The target is TlpA disulfide reductase family protein, from Flavobacteriaceae.

Target sequence: MSLSDPVFKNKVVIVQLMGSWCPNCLDESKFLVNYLEYNQNKDLAVLALAFEQAKTKERALQSIERLKDRIGISYPILLAQYGSYDKKKAQQKLPMLNHVLSYPTTIFVDKKGEVRKIHTGFNGSATGKKYEEFKLEFDSFLTGLLSE

Starting design, a 75-residue minibinder: GTVEYKTTRKGDDYEVTVTLPDGEEVIIEVADDFTIFEINAGDRSYFMQSEIDDDTMTINIKIGDDSYPVTITRQ

This is the structural model for those sequences.
Amino acid sequence: MSLSDPVFKNKVVIVQLMGSWCPNCLDESKFLVNYLEYNQNKDLAVLALAFEQAKTKERALQSIERLKDRIGISYPILLAQYGSYDKKKAQQKLPMLNHVLSYPTTIFVDKKGEVRKIHTGFNGSATGKKYEEFKLEFDSFLTGLLSE
Amino acid sequence: GTVEYKTTRKGDDYEVTVTLPDGEEVIIEVADDFTIFEINAGDRSYFMQSEIDDDTMTINIKIGDDSYPVTITRQ
Repeated sequence: MSLSDPVFKNKVVIVQLMGSWCPNCLDESKFLVNYLEYNQNKDLAVLALAFEQAKTKERALQSIERLKDRIGISYPILLAQYGSYDKKKAQQKLPMLNHVLSYPTTIFVDKKGEVRKIHTGFNGSATGKKYEEFKLEFDSFLTGLLSE
Repeated sequence: GTVEYKTTRKGDDYEVTVTLPDGEEVIIEVADDFTIFEINAGDRSYFMQSEIDDDTMTINIKIGDDSYPVTITRQ
């Protein structure tokens, strides 16, 4: 599966760079699950790319499935990397990013397949006003992309 | 800084309770494969980074200018 898969054709795609071990990624994933539940749109899709520290592919995939089950993720999570702590290796798989990755990183792709925004980090619900401001900006930006 | 924390095994999970200097608690729940599935830090802004080395997970909790390392070793 890749962004060229028919399920993503002509859709706004949120691509999340994450890992099952990543605390701030957990907060963002919970936000995305809730957002999709209350803002259903046939032209919106989410794809997560997991960069796992587990030493084997099997263990990495098990951790991904456990996370999906525990927090109710229904969108696909692809294993992008396992058995490595090297952020330079992860960045080589995503050349549109021009320095060492921070997790999470969220890439907004419009219906034509163009990257429109890259956001790094996540302030979860515990940040109060910052979280509320983030939610409004997120929804406003996505609504704009979806109406194009 | 240094904080007290306690790790409790809950079935196949670990629950880490970190007591901050002001007496408030941060609770982190981690599966035995180090999947993080719950964080409760109340209303505090935080940044966390984690690293896994074999059977040990280290979580560095940053709140404001302070950092609090916490270690989970699975049995």

No laboratory measurements stand behind what follows; the structures and the effects on binding are all computational predictions.

## Round 1: positions 37 and 47

Are F37L and F47L, made together in the starting design, an upgrade? Yes, a predicted upgrade, and a plain one. Both substitutions are carried forward.

Binder residue 37 sits on strand 4. As Phe it lies against the target's Arg70; as Leu it reaches both Arg66 and Arg70. Position 47, in a loop, makes only marginal contact either way. Nearby, the binder's Glu29 takes over the salt bridge to Arg70 that Asp13 held. A flexible aliphatic chain may suit the arginine pair better than an aromatic ring, though the two substitutions are not separated.

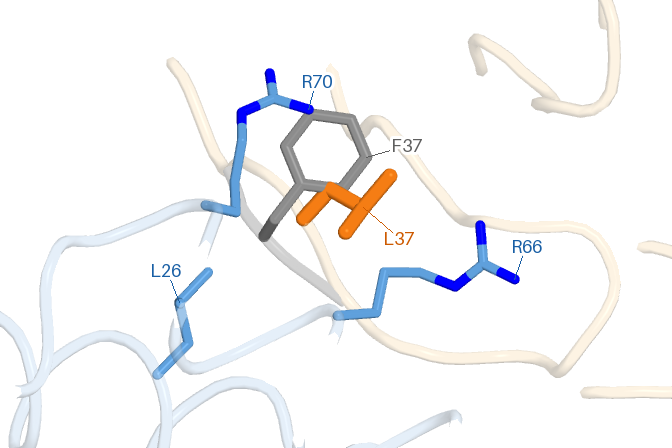
Close-up of F37L with target residues Leu26, Arg66 and Arg70; the old side chain is gray, the new one orange and the target blue. Throughout, dashed lines are the polar contacts of just the one model drawn; the text follows the consensus of the predictions, so the two can differ.

## Round 2: positions 33 and 38

Assume D33A and E38R were introduced into the best design so far. Is binding to the target predicted to drop? Yes, and by a lot, so neither is kept.

Before the change, the binder's loop residue Asp33 hydrogen-bonds to the target's Ser63 and forms a salt bridge with Arg66, while Glu38 on strand 4 pairs with Lys30. Afterwards, the model cannot place the binder reliably. Ala has no charge to offer Arg66, and Arg would meet Lys30 with like charge, so lost charge pairing is a likely reason.

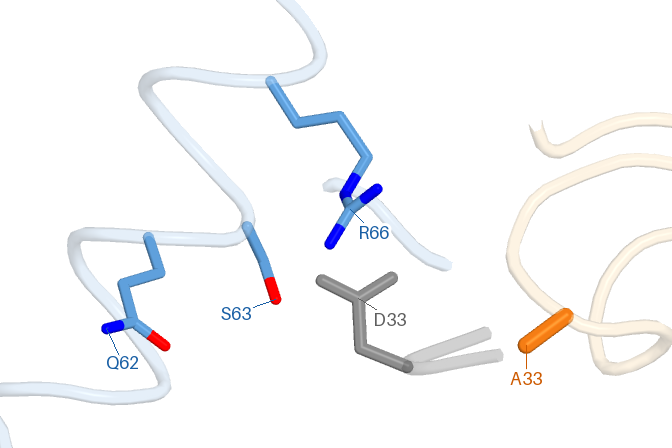
Close-up of D33A, the variant laid onto the earlier design's pose, with target residues Gln62, Ser63 and Arg66.

## Round 3: positions 48 and 52

What do M48K and I52V do to binding? Together they are predicted to weaken it greatly, and the best design so far stands.

Both residues are on the binder's strand 5. Met48 rests on the target's Pro23, and its backbone hydrogen-bonds to Asn24. Lys48 keeps both contacts and even adds a salt bridge to Asp27. Ile52 touches Trp21 and Gln53; the shorter Val keeps Gln53 but loses Trp21. That lost greasy contact may matter, yet the contacts alone don't account for so large a fall.

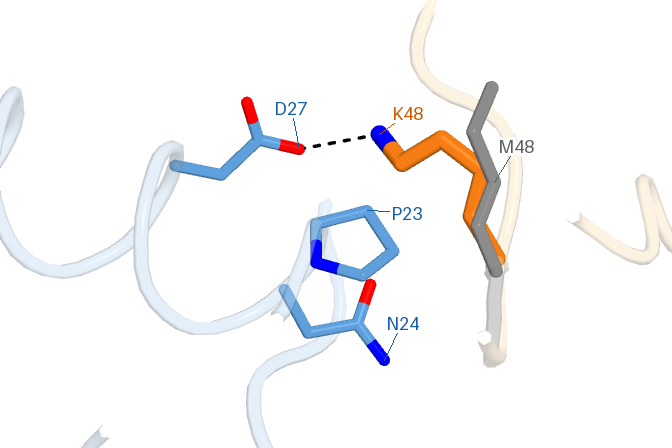
Close-up of M48K with target residues Pro23, Asn24 and Asp27.

## Round 4: positions 33 and 35

Is the pair D33N and T35L an upgrade? No, a steep predicted downgrade, and it is dropped.

Here Asp33 is tested again, this time with a side chain of nearly the same size but no charge. Thr35, in the same binder loop, nestles among the target's Ser20, Arg66 and Leu67. With both changed, the predicted complex loses its definition. Asn can still hydrogen-bond, but it cannot form a salt bridge with Arg66, which may be the cost; the larger, greasier Leu35 could equally share the blame.

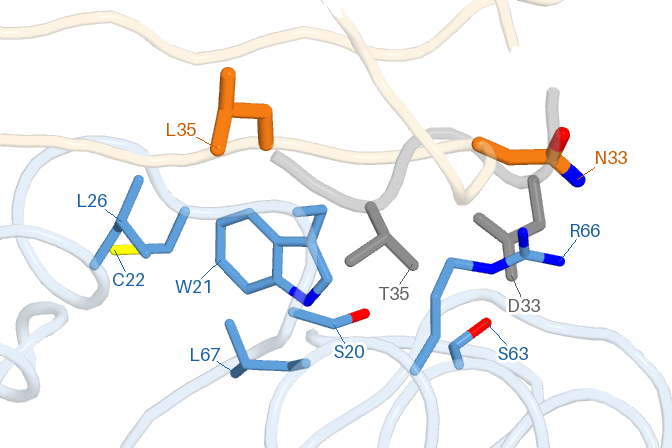
Close-up of T35L and D33N, the variant laid onto the earlier design's pose, with target residues Ser20, Trp21, Cys22, Leu26, Ser63, Arg66 and Leu67.

## Round 5: positions 37 and 48

Suppose L37F, which restores the original Phe, arrives with M48I. Is binding predicted to drop? Yes, sharply. Leu37 and Met48 both stay.

Leu37 lies along the target's Arg66 and Arg70; Met48 covers Pro23. In the variant, neither contact can be read with confidence. Ile is as greasy as Met but branched and stiffer, so a poorer fit against Pro23 is possible. The starting design tolerated Phe37, so that residue alone is an unlikely explanation.

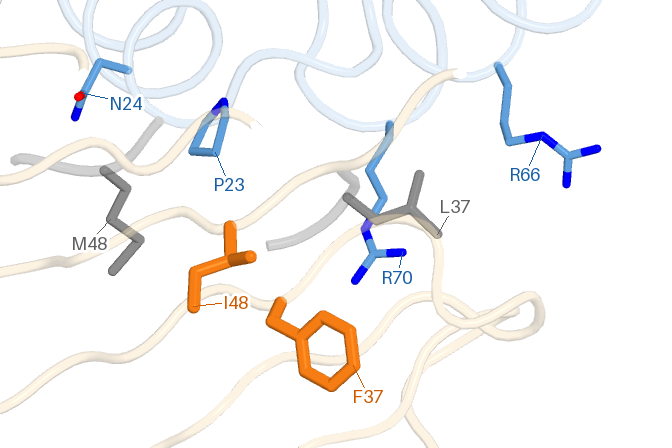
Close-up of L37F and M48I, the variant laid onto the earlier design's pose, with target residues Pro23, Asn24, Arg66 and Arg70.

## Round 6: positions 45 and 50

What do S45H and S50A do to binding? They are predicted to strengthen it, plainly, and both are carried forward.

Ser45, in a binder loop, touches the target's Gly124 and hydrogen-bonds to the backbone of Ser125. His45 reaches Phe122 and Tyr131 instead, and holds Ser125 backbone to backbone. On strand 5, Ser50 gives up a hydrogen bond to the backbone of Trp21, while Ala50 still sits on Pro23. The aromatic His probably gains from two aromatic neighbors, but the pair was not split.

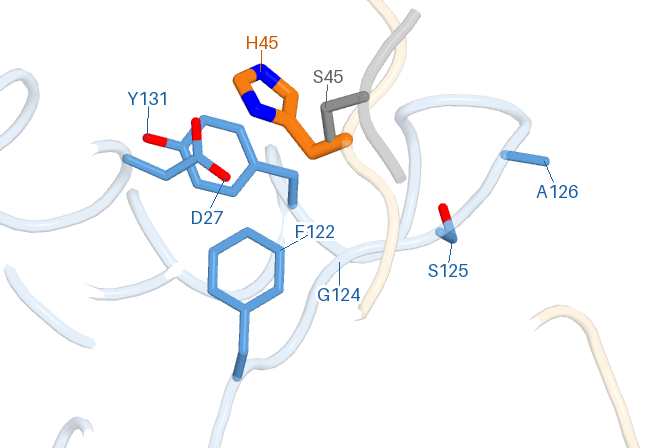
Close-up of S45H with target residues Asp27, Phe122, Gly124, Ser125, Ala126 and Tyr131.

## Round 7: positions 48 and 50

Are M48L and A50L an upgrade on this new best? No, a severe predicted downgrade; Met48 and Ala50 remain.

Both old side chains lie on the target's Pro23, and both replacements are just as greasy. Even so, the model loses its grip on how the binder docks. Greasiness, then, is not the whole requirement. Leu is much bulkier than Ala, so crowding at position 50 is a reasonable suspicion.

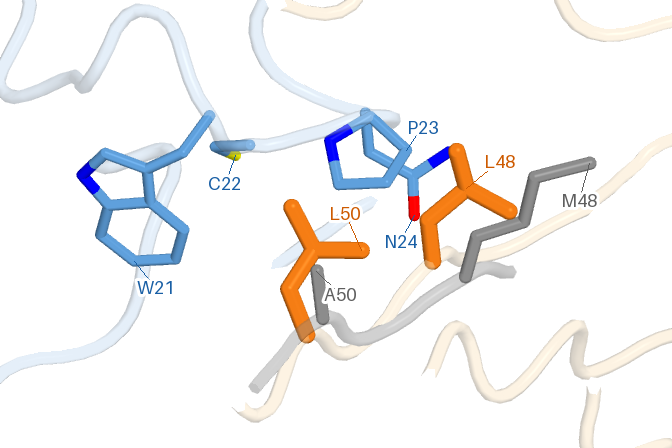
Close-up of A50L and M48L, the variant laid onto the earlier design's pose, with target residues Trp21, Cys22, Pro23 and Asn24.

## Round 8: positions 37 and 45

Imagine L37Y and H45E introduced together. Is binding predicted to drop? Yes, heavily, and the best design so far is unchanged.

Tyr37 gains a hydrogen bond to the target's Arg70 but no longer touches Arg66. Glu45 abandons Phe122, Tyr131 and the backbone bond to Ser125, settling against Thr127. The salt bridge to Arg70 also passes from the binder's Glu29 back to Asp13. Glu cannot replace the aromatic contacts of His, so one new hydrogen bond seems a poor trade.

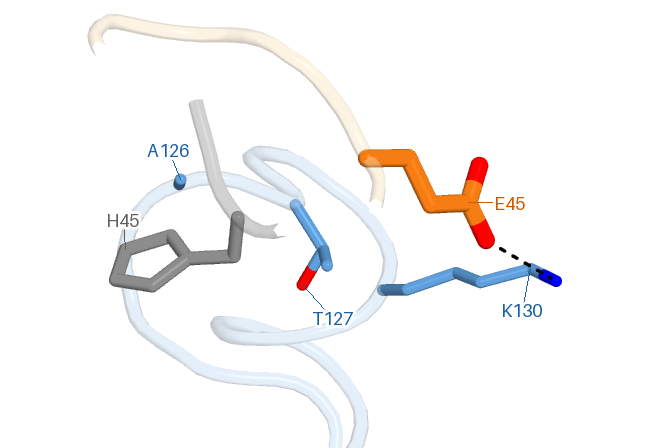
Close-up of H45E, the old binder laid onto the new pose, with target residues Ala126, Thr127 and Lys130.

## Round 9: positions 44 and 47

What do R44Q and L47F do to binding? They are predicted to weaken it, though less drastically than several earlier pairs. Arg44 and Leu47 stay.

Both residues are in binder loops. Arg44 lies on the target's Ala126, and the shorter Gln only grazes it. Position 47 stays at the edge of Asn24 and Phe122, whether Leu or Phe. Meanwhile His45, itself untouched, loses Phe122. The reduced reach of Gln may contribute, but the two effects can't be told apart.

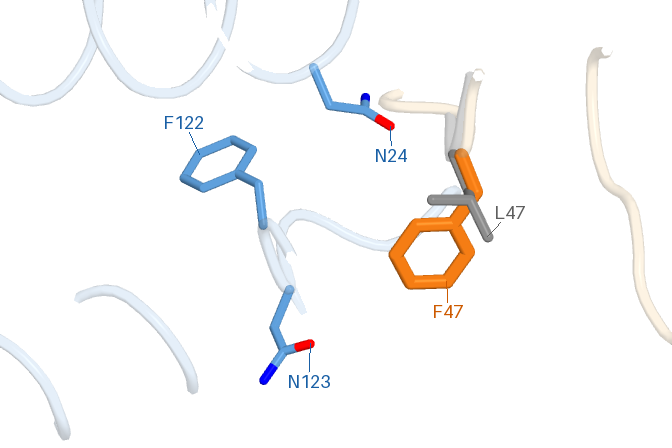
Close-up of L47F with target residues Asn24, Phe122 and Asn123.

## Round 10: positions 29 and 45

Is the combination of E29G and H45R an upgrade? No, a large predicted downgrade, and it goes no further.

Glu29, on the binder's strand 3, holds a salt bridge to the target's Arg70; Gly has no side chain to do so. Arg45 keeps Phe122 and the backbone bond to Ser125, exchanging Tyr131 for Gly124. The binder's Glu38 also loses its salt bridge to Lys30. Two lost charge pairs offer a plausible reason.

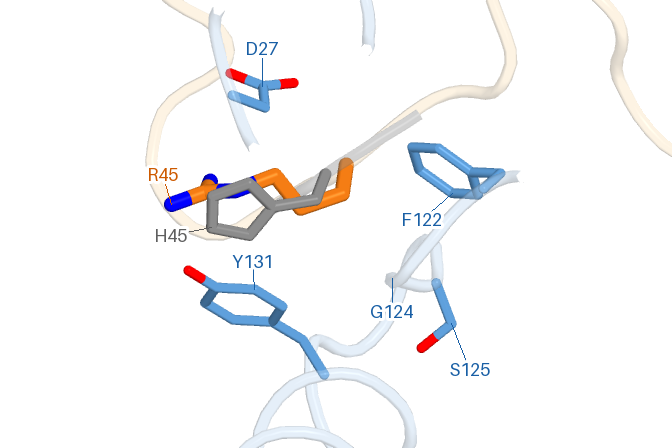
Close-up of H45R with target residues Asp27, Phe122, Gly124, Ser125 and Tyr131.

## Round 11: positions 37 and 38

Say L37E and E38K are introduced, moving the negative charge one place along strand 4. Is binding predicted to drop? Yes, by a wide margin, so Leu37 and Glu38 are retained.

Glu37 does form salt bridges with the target's Arg66 and Arg70. But Lys38 cannot pair with Lys30, its like-charged neighbor, and only skims Leu26. Elsewhere, the binder's Glu29 lets go of Arg70 and His45 of Phe122. New charge pairs at position 37 evidently don't make up for the whole set of changes.

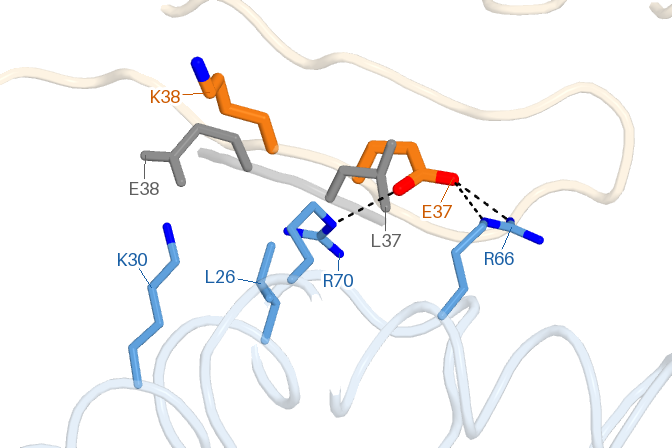
Close-up of L37E and E38K with target residues Leu26, Lys30, Arg66 and Arg70.

## Round 12: positions 46 and 50

What do Y46F and A50Q do to binding? The prediction is a marked weakening, and neither is adopted.

Tyr46, in a binder loop, rests on the target's Ala126 while its backbone hydrogen-bonds to Asn24. Ala50 sits on Pro23. The variant has no dependable docked arrangement. Phe differs from Tyr only by a hydroxyl, whereas Gln brings both bulk and polarity to a small, greasy spot, so position 50 is the likelier culprit, though unproven.

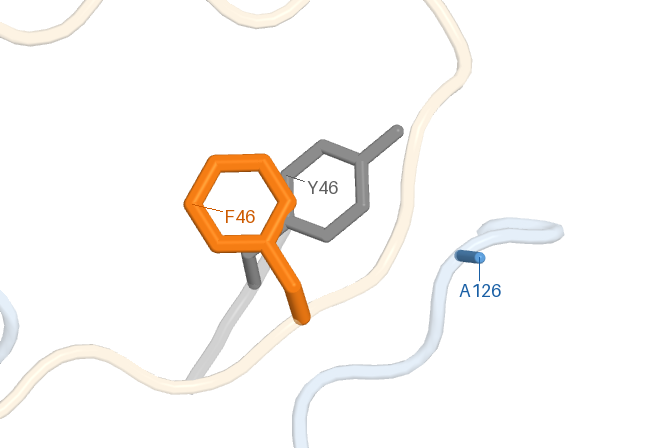
Close-up of Y46F, the variant laid onto the earlier design's pose, with target residue Ala126.

## Round 13: positions 36 and 47

Are I36L and L47E an upgrade? No, a pronounced predicted downgrade. Ile36 and Leu47 stay in place.

Ile36, in a loop, covers the target's Trp21, Pro23 and Leu26, with a backbone-to-backbone bond to Ser20. Leu36 keeps most of this but swaps Leu26 for Cys22. Glu47 leaves Asn24 and Phe122 for the fringe of Asn123, and the binder's His45 loses both Phe122 and Tyr131. A charge is a poor substitute for Leu beside an aromatic ring, which may be part of the answer.

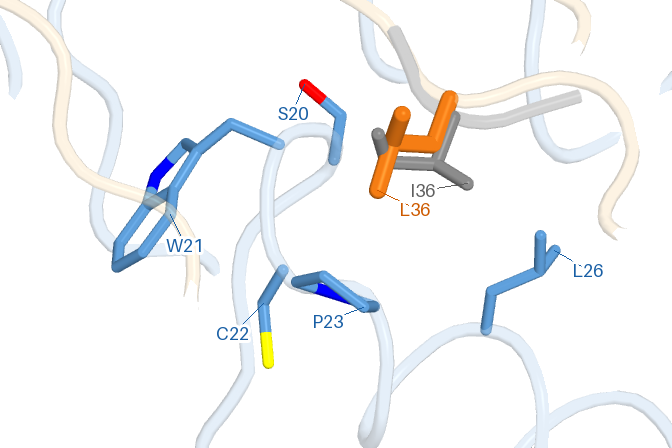
Close-up of I36L with target residues Ser20, Trp21, Cys22, Pro23 and Leu26.

## Round 14: positions 44 and 57

Suppose R44V and M57D are introduced. Is binding predicted to drop? Yes, a long way, and the best design so far holds its place.

Arg44 lies on the target's Ala126, and Met57, on the binder's strand 6, covers Trp21. With both replaced, no trustworthy interface emerges. Asp is small and charged where Met was long and greasy, so losing cover over Trp21 is a sensible inference.

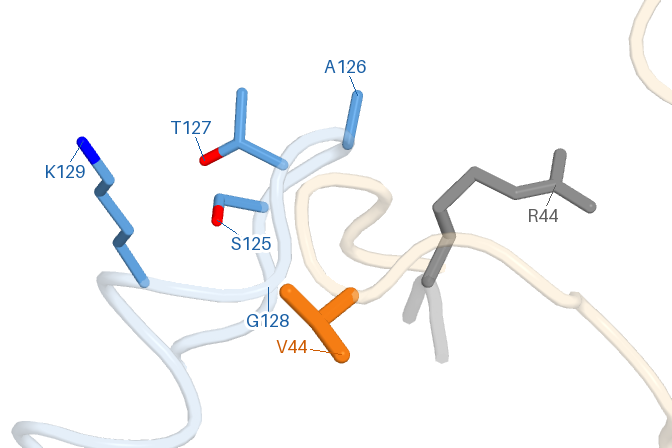
Close-up of R44V, the variant laid onto the earlier design's pose, with target residues Ser125, Ala126, Thr127, Gly128 and Lys129.

## Round 15: positions 38 and 45

What do E38V and H45V do to binding? They are predicted to weaken it severely; Glu38 and His45 remain.

Glu38 pairs with the target's Lys30, and His45 touches Phe122 and Tyr131. The model finds no settled pose for the variant. Val can neither answer the charge of Lys30 nor offer an aromatic ring at position 45, so either loss could count.

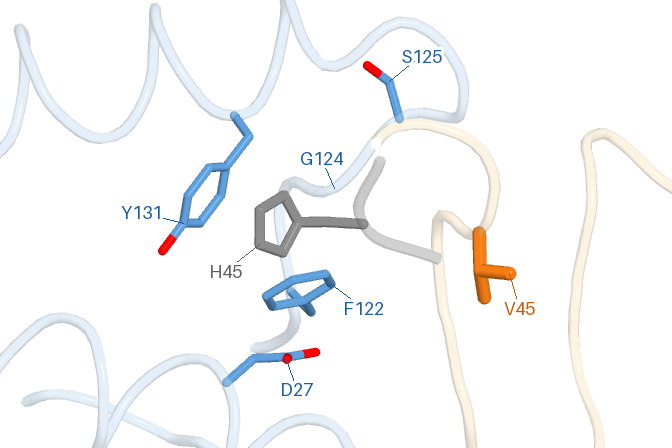
Close-up of H45V, the variant laid onto the earlier design's pose, with target residues Asp27, Phe122, Gly124, Ser125 and Tyr131.

## Round 16: positions 29 and 50

Is E29K with A50V an upgrade? No, a predicted downgrade, and a big one. Both are set aside.

Lys29 repels rather than pairs with the target's Arg70, and scarcely meets it. The binder's Glu38 turns to Arg70, leaving Lys30 unpaired. Val50 keeps Pro23 and even adds Trp21, so more contact at that spot does not rescue the design. The reversed charge at position 29 is the simpler explanation.

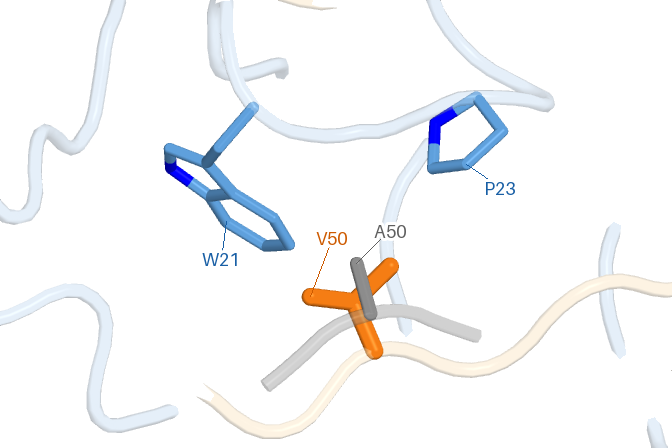
Close-up of A50V with target residues Trp21 and Pro23.

## Round 17: positions 34 and 57

Picture F34Y and M57R made together. Is binding predicted to drop? Yes, very substantially, and neither is carried forward.

Phe34, in a loop, only brushes the target's Ser20 and Trp21; Met57 covers Trp21 more fully. The variant's placement is too uncertain to interpret contact by contact. As with Asp57 earlier, a charge replaces a greasy side chain beside Trp21, which may be what hurts.

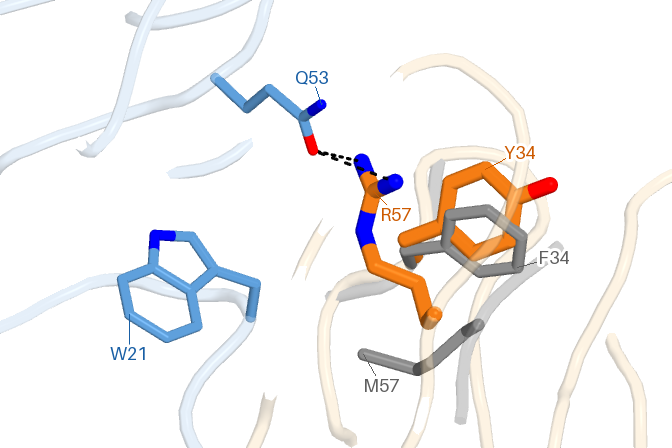
Close-up of M57R and F34Y with target residues Trp21 and Gln53.

## What does this target want from a binder?

The best design overall is the start plus F37L, F47L, S45H and S50A, predicted to bind far better than the start.

Final design: GTVEYKTTRKGDDYEVTVTLPDGEEVIIEVADDFTILEINAGDRHYLMQAEIDDDTMTINIKIGDDSYPVTITRQ

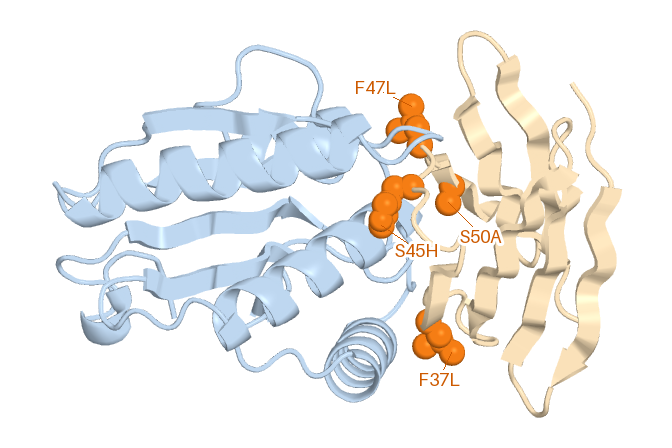
The whole final complex, target pale blue and binder pale orange, with the side chains that differ from the start as orange spheres.

The predictions favor three kinds of chemistry in three places. Around the target's Trp21, Pro23 and Leu26, they favor greasy binder side chains of particular shapes: Ile36, Ile39, Met48, Ile52 and Met57, with a small Ala at 50. Every larger residue tried at 50 came with a large predicted loss, as did both charges at 57.

Facing Lys30, Arg66 and Arg70, they favor acids at binder positions 29, 33 and 38, with Leu37 lying along the two arginines. Neutral or positive replacements for those acids all did badly.

Near Phe122, Ser125 and Tyr131, they favor His45, with Arg44 and Tyr46 beside it on Ala126; Glu, Arg and Val at 45 all fared worse. Since every round changed two positions at once, each of these lessons is a strong hint rather than an isolated result.